# Fitting a nanobody to the helices and tail of a DNA methylase

Small helical side chains, exposed backbone and scattered charges make an awkward surface to grip. A binder has to cover the greasy patches while giving polar groups something in return for the water they lose. That is the problem at this site on a DNA methylase from Gammaproteobacteria.

Target sequence: MGKNITAQELGIDLVQGGEGALFKWLLASFLMGKRIRAQAAVQTYQVIVDRHGRDTPGKLAACSSQELVRMLGEGGYARYDESTAVRLLALANKLMDEYGGTVSAMSAASADRREFEKRLRDFNGIGPKTAEIFMAEAGEVLF

Starting nanobody: DVQLVESGGGLVQPGGSLRLSCAASESIFSGRSMAWYRQGPGEQRELVAVIFHFGKAFYADSVKGRFTISRDNAKNMVYLLMSNLRPEDTAVYYCNRRNRTPWGQGTQVTVSS

Structure prediction before any mutation:
């Protein structure tokens, strides 16, 4: 099994950071969980978060689908860009609608890691790979 | 080799207050969410409150507004301030890292007139 890019390598401090770090890692994990080159996923994360400042669910959800497609293109994430843009918006909106916009609230609503992973997998576009990537680092923080 | 030690329980009258403390090892505590659970006689252990390393707290509906969870990251301590206690709050209270082994021995809280 190949190595995934770590939160630290993306400048995401899950130990000292709060809700923002958790959301950024979820976003990064979502991008890395697709059949896309790791470099494109990393660059796209940096475009969305570092270049365009879309580092919270609210800020991400404020993007139009077309804006997100352009950002995905900037990062070299061209394959599946339209569906990914739709799923990113859906991810941000579902987190806000169902969990008050925070990963910690989703964790608090879950009895254990397994229930949390089930909730995570309920998001459109979050499959086993994305959940694995996310939980590899966030699991110890959240549970 | 004790990794979790709960204290501060006791006998208290309805309407009273108690402050529970939890000393945790660095390996259990650092960077992680911590929680208080309680188990009454013949009951399943239930979540009371959770606190994340950055200080955000969540509560079971049955204790919301009456209990306050807090943590001291420098001392690896978790606290539960319980106010306006009721007989149904009677239980053994456990501090834990989100329903994971190991568990401490707990501290008994008894609310009785």
């Amino acid at each position: 099994m190949g190595k995934n890019i770590t939160a630290q390598e993306l400048g995401i401090d899950l130990v000292q950071g709060g809700e923002g770090a958790l959301f950024k890692w979820l976003l990064a994990s979502f991008l890395m969980g697709k059949r896309i080159r790791a470099q494109a996923a990393v660059q796209t994360y940096q475009v969305i978060v570092d270049r365009h400042g879309r580092d919270t669910p609210g800020k991400l959800a404020a993007c139009s689908s077309q804006e997100l497609v352009r950002m995905l293109g900037e990062g070299g994430y061209a394959r599946y860009d339209e569906s990914t843009a739709v799923r990113l918006l859906a991810l941000a909106n579902k987190l806000m609608d169902e969990y008050g916009g925070t990963v910690s609230a989703m964790s608090a609503a879950s009895a254990d890691r397994r229930e949390f992973e089930k909730r995570l997998r309920d998001f459109n576009g979050i499959g086993p790979k994305t959940a694995e990537i996310f939980m590899a680092e966030a699991g110890e923080v959240l549970f | 080799d004790v990794q979790l030690v709960e204290s501060g329980g006791g006998l208290v009258q309805p309407g009273g207050s108690l402050r529970l403390s939890c000393a945790a090892s660095e390996s259990i505590f650092s960077g992680r969410s911590m929680a208080w659970y309680r188990q009454g006689p013949g009951e399943q252990r239930e979540l009371v409150a959770v606190i994340f390393h950055f200080g955000k707290a969540f509560y079971a509906d049955s204790v919301k507004g009456r209990f306050t969870i807090s943590r001291d990251n420098a001392k690896n301590m978790v606290y539960l301030l319980m106010s306006n206690l009721r007989p149904e709050d009677t239980a053994v209270y456990y501090c834990n890292r989100r329903n994971r082994t190991p568990w401490g021995q707990g501290t008994q809280v008894t609310v009785s007139s």

Numbering is sequential along each chain, with no antibody scheme. All structures and binding outcomes here come from a prediction model, and none is measured. Each trial makes replacements in the current lead, initially the starting nanobody.

## Trial 1: glycine 31 to tyrosine, serine 33 to histidine

In the binder's CDR1 loop, Gly31 grazes the target's Val141 and Ser33 hydrogen-bonds to the backbone of Leu142. The replacements render the binder far less potent in the prediction. No reliable pose emerges; two added rings may crowd the target's tail.

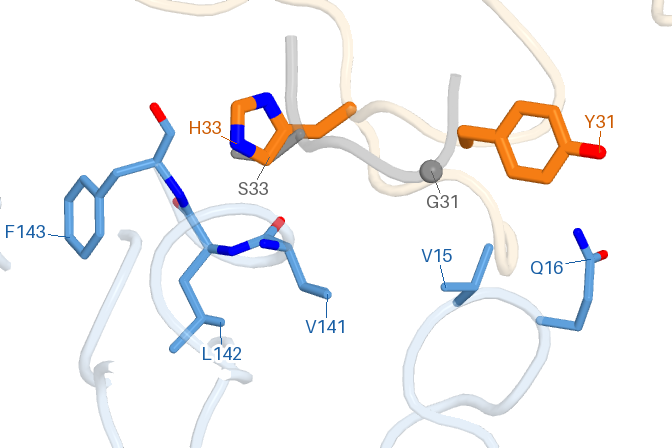
Tyr31 and His33 near target Val141 and Leu142, with old side chains gray, new ones orange and target residues blue. In every panel, a dashed line is a polar contact in that particular model; the description keeps to bonds found in a majority of the models.

## Trial 2: glycine 31 to arginine, phenylalanine 54 to asparagine

Gly31 again starts with little contact, while Phe54 in CDR2 rests against the target's Gly18, Glu19 and Leu22. According to the prediction, this variant binds far worse than the current lead. Its placement is uncertain, and either added bulk or the lost ring could be responsible.

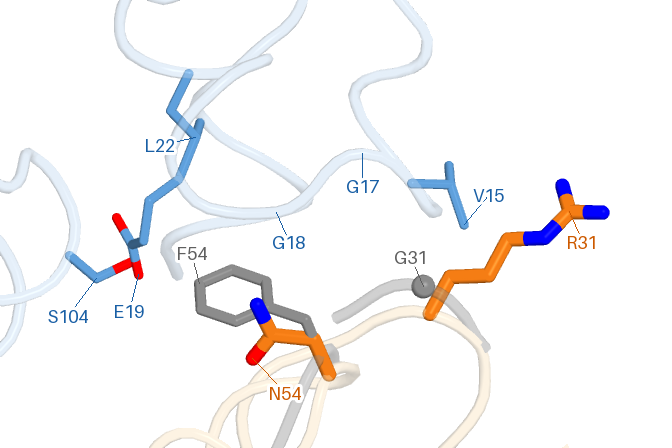
Arg31 and Asn54 with target Val15, Gly18 and Leu22.

## Trial 3: serine 33 to alanine, phenylalanine 54 to tryptophan

Ser33 supplies the hydrogen bond to the target's Leu142, and Phe54 covers the patch around Leu22. This binder should bind more avidly, and it becomes the current lead. Ala33 sits lightly against the target's Val141 and Leu142, while Trp54 keeps the old contacts and reaches Ser104. Wider coverage plausibly helps, though the credit cannot be divided.

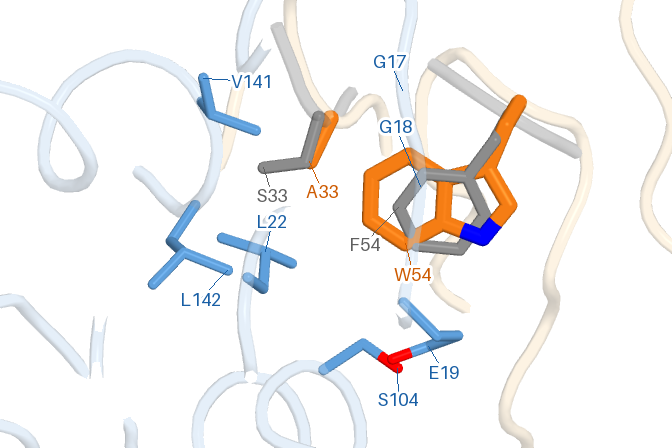
Ala33 and Trp54 with target Leu22, Ser104 and Leu142.

## Trial 4: phenylalanine 58 to tyrosine

Phe58 in CDR2 lies against the target's helical Ser104, Ala105 and Ala108. Tyrosine renders the binder more potent in the model and is carried forward. Tyr58 preserves that packing and adds hydrogen bonds to the target's Thr102, Ser104 and Ala105 backbone, although Trp54 loses touch with Glu19. The hydroxyl probably pays off because polar partners lie at the ring's edge.

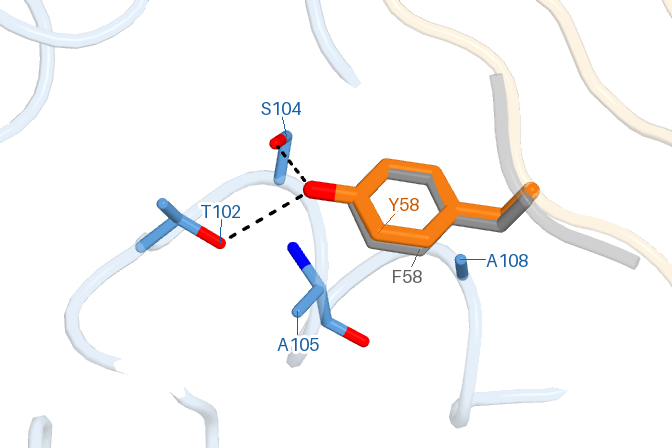
Tyr58 with target Thr102, Ser104, Ala105 and Ala108.

## Trial 5: arginine 32 to histidine, tryptophan 54 to lysine

Arg32 in CDR1 forms a salt bridge with the target's Glu140, and Trp54 covers Gly18, Leu22 and Ser104. The prediction has this variant binding far worse than the current lead. With no dependable pose, the lost charge pair and the lost ring are both suspects.

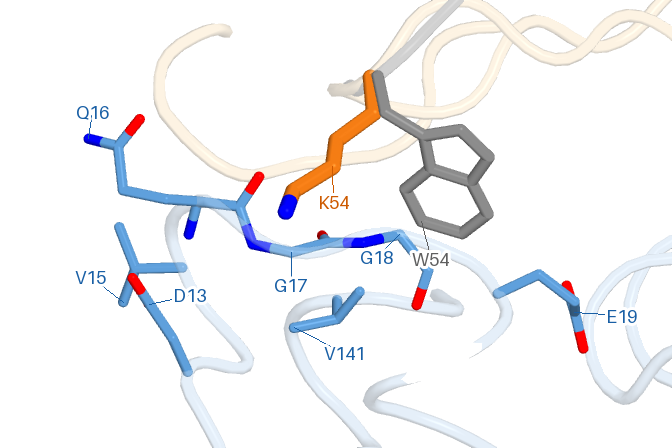
Lys54, laid onto the earlier design's pose, near target Gly18 and Glu19.

## Trial 6: phenylalanine 52 to leucine, arginine 97 to tyrosine

Phe52 in CDR2 contacts the target's Ser104, Ser107 and Leu142. Arg97 in CDR3 pairs with Glu140 and hydrogen-bonds to the Phe143 backbone, despite the target's positive Arg113 nearby. This binder should bind far less avidly. The model cannot place it confidently, perhaps because packing and charge pairing are disturbed together.

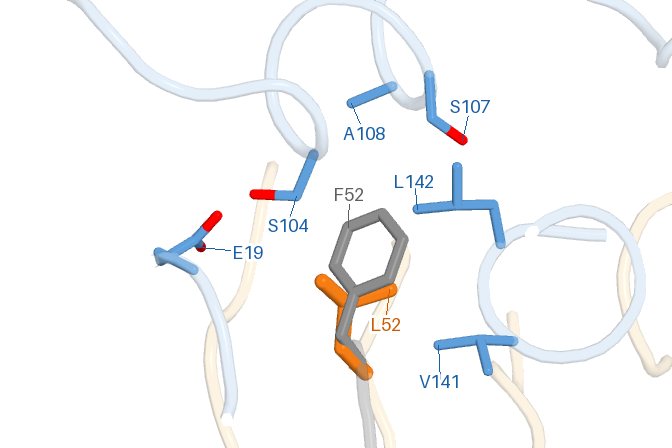
Leu52 with target Ser104, Ser107 and Leu142.

## Trial 7: alanine 33 to serine, arginine 100 to serine

In the current lead, Ala33 shares a backbone hydrogen bond with the target's Val141, and Arg100 in CDR3 sits near the like-charged Arg113. The replacements render the binder less potent in the prediction. Ser33 bonds to the target's Leu142 backbone, Ser100 has no lasting contact, and the binder's Asn99 finds the backbone of Ala111. However, Arg97 loses its salt bridge with the target's Glu140, which may outweigh any relief from repulsion.

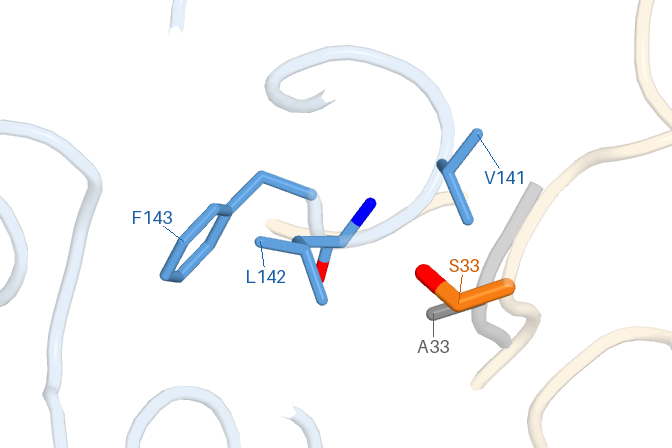
Ser33 with target Val141, Leu142 and Phe143.

## Trial 8: tyrosine 58 to leucine, arginine 98 to glutamine

Tyr58 packs and hydrogen-bonds around the target's Ser104. Arg98 in CDR3 bonds to the backbone of Ser107, Ser110 and Leu142 and to the Ser107 side chain, and leans on Phe143. According to the prediction, the variant binds far worse. No trustworthy pose remains, plausibly because two hydrogen-bond networks are disrupted at once.

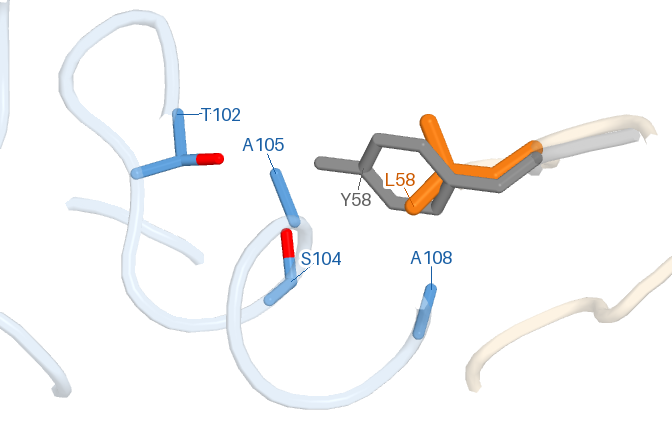
Leu58 with target Thr102, Ser104 and Ala108.

## Trial 9: arginine 32 to lysine, alanine 33 to serine

These CDR1 neighbors hold the target's Glu140 and the backbone of Val141, respectively. The new binder should bind less avidly than the current lead. Lys32 only brushes Glu140, so keeping the charge does not guarantee the salt bridge. Ser33 again bonds to the target's Leu142 backbone. Serine's part in both this loss and trial 7 suggests, without proving, that alanine fits better.

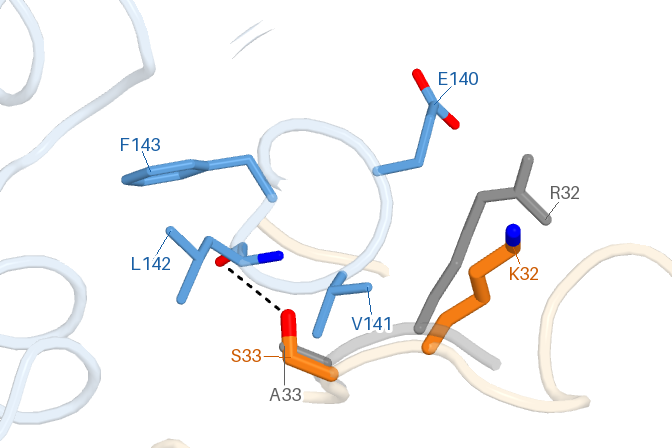
Lys32 and Ser33 with target Glu140 and Leu142.

## Trial 10: glycine 31 to valine, tryptophan 54 to glutamine

Gly31 skims the target's Glu140 and Val141, while Trp54 spans Gly18, Leu22 and Ser104. The replacements render the binder far less potent in the model. Val31 gains contact with the target's Val15, but Gln54 hardly reaches Gly18 and the Arg97 salt bridge disappears. One small contact apparently cannot repay those losses.

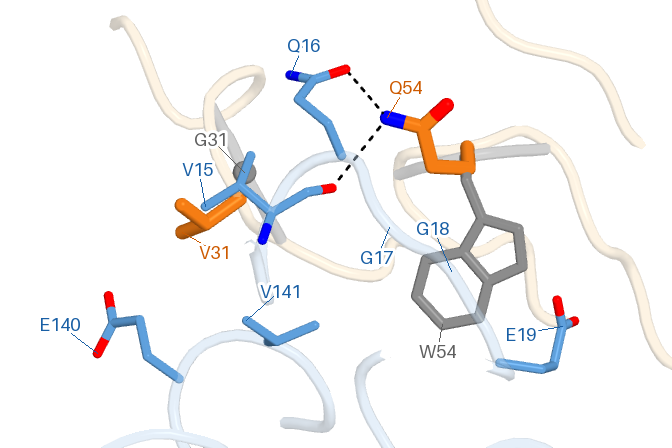
Val31 and Gln54 with target Val15, Gly18 and Glu140.

## Trial 11: tryptophan 54 to asparagine

Here only Trp54, lying over the target's Gly18, Leu22 and Ser104, changes. According to the prediction, the variant binds far worse, and its pose is unresolved. This replacement suffices for the loss, probably because a short polar side chain cannot cover the patch.

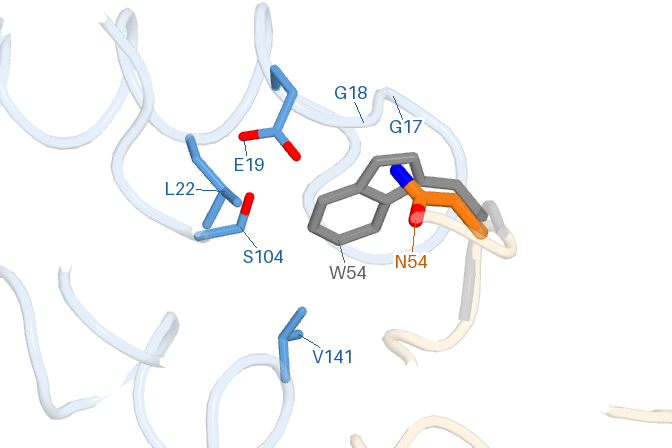
Asn54 with target Gly18, Leu22 and Ser104.

## Trial 12: histidine 53 to isoleucine, arginine 98 to leucine

His53 in CDR2 touches the target's Val15 and bonds to the backbone of Leu14 and Val15. Arg98 links the target's Ser107 and Ser110 to its tail. This binder should bind far less avidly. No convincing pose appears, perhaps because hydrocarbon side chains leave those backbone groups without partners.

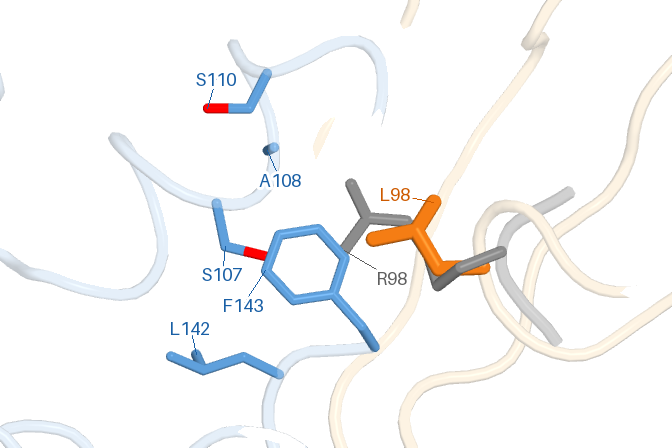
Leu98 with target Ser107, Ser110 and Phe143.

## Trial 13: tyrosine 58 to leucine

Tyr58 engages the target's Thr102, Ser104, Ala105 and Ala108. Leucine alone renders the binder far less potent in the prediction. Leu58 retains only Ala108, and a new salt bridge from the binder's Lys56 to the target's Glu19 does not compensate. Hydrophobicity seems insufficient without the ring and hydroxyl.

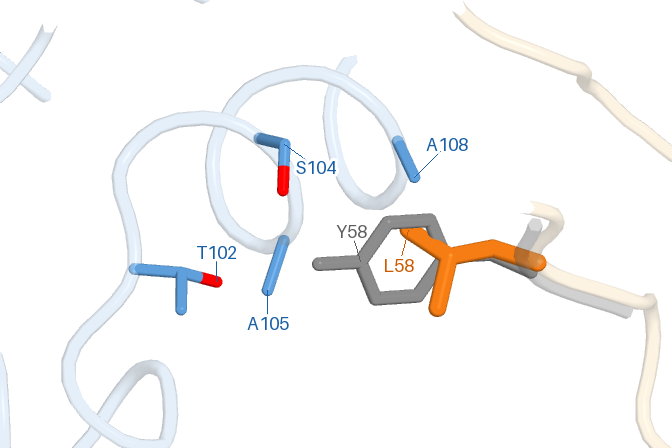
Leu58 with target Ser104, Ala105 and Ala108.

## Trial 14: arginine 32 to histidine, arginine 100 to glutamine

Arg32 pairs with the target's Glu140, while Arg100 faces the positive charge of Arg113. According to the prediction, this variant binds better, and it becomes the current lead. His32 hydrogen-bonds to Glu140, and Gln100 lightly touches Phe143. The binder's Trp54 and Arg97 also gain packing against the target's Val141 and Phe143, respectively. Reduced repulsion with closer packing may explain the gain, though neither replacement is isolated. His32 being tolerated here points toward Lys54 as the trouble in trial 5.

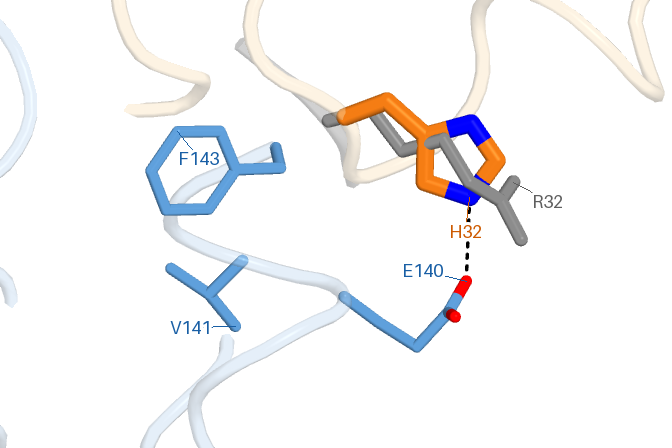
His32 with target Glu140, Val141 and Phe143.

## Trial 15: valine 50 to isoleucine, arginine 98 to lysine

Val50 in CDR2 rests on the target's Ala108, and Arg98 bonds to Ser107, Ser110 and Leu142. This binder should bind far less avidly than the current lead. Ile50 hardly meets Ala108. Lys98 reaches the target's backbone at Ser107, Ala108 and Ser110 but misses Leu142, and Arg97 slips off Phe143. Lysine may lack the spread of hydrogen-bond donors that arginine offers, though isoleucine could share the blame.

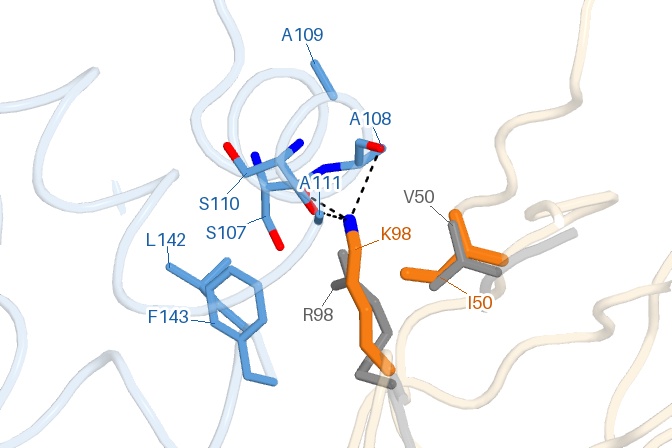
Ile50 and Lys98 with target Ser107, Ala108 and Leu142.

## Trial 16: histidine 32 to lysine, phenylalanine 52 to methionine

His32 bonds to the target's Glu140, and Phe52 bridges Ser104, Ser107 and Leu142. The replacements render the binder far less potent in the model. Lys32 does form a salt bridge with Glu140 this time, but Met52 keeps only Ser104, making lost packing the likelier cause.

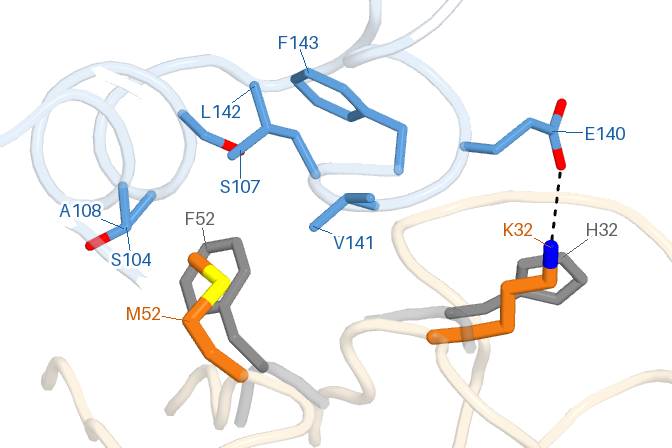
Lys32 and Met52 with target Ser104, Glu140 and Leu142.

## Trial 17: histidine 53 to phenylalanine, tryptophan 54 to histidine

His53 now simply rests on the target's Val15, while Trp54 covers Gly18, Leu22, Ser104 and Val141. According to the prediction, the variant binds worse than the current lead. Phe53 keeps the Val15 contact. His54 holds Gly18 and hydrogen-bonds to Glu19 but gives up the rest, suggesting that its ring is too small.

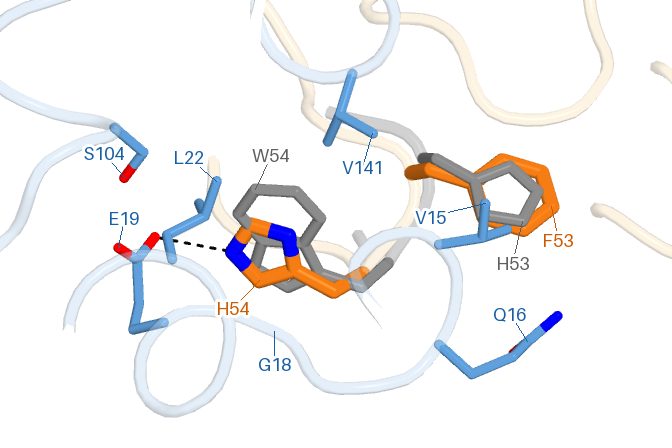
Phe53 and His54 with target Val15, Gly18 and Glu19.

## What this target wants

The best design comes from trial 14, carrying His32, Ala33, Trp54, Tyr58 and Gln100. It is predicted to bind far better than the starting nanobody, with a confidently modelled interface.

Final nanobody: DVQLVESGGGLVQPGGSLRLSCAASESIFSGHAMAWYRQGPGEQRELVAVIFHWGKAYYADSVKGRFTISRDNAKNMVYLLMSNLRPEDTAVYYCNRRNQTPWGQGTQVTVSS

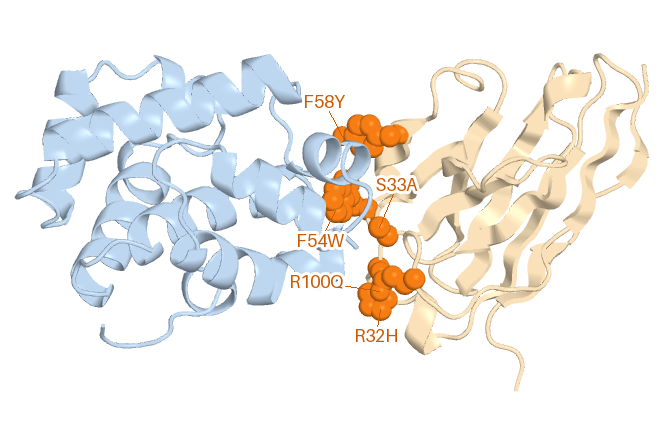
The final complex, with the target pale blue, the binder pale orange and changed side chains as orange spheres.

The predictions favor an aromatic CDR2: tryptophan at 54 across the target's Gly18, Leu22, Ser104 and Val141, and tyrosine at 58 to combine packing with hydrogen bonds around Thr102 and Ser104. Single replacements support these positions most directly. Paired trials also favor keeping Phe52 against the target's Leu142, Arg97 at Glu140 and Phe143, and Arg98 along the exposed backbone of Ser107, Ser110 and Leu142.

More tentatively, they favor small residues at binder positions 31 and 33, histidine at 32 beside the target's Glu140, and neutral glutamine at 100. The replacements to avoid are those that shrink the rings at 52, 54 and 58 or remove the arginines at 97 and 98, even when they offer a new contact in return.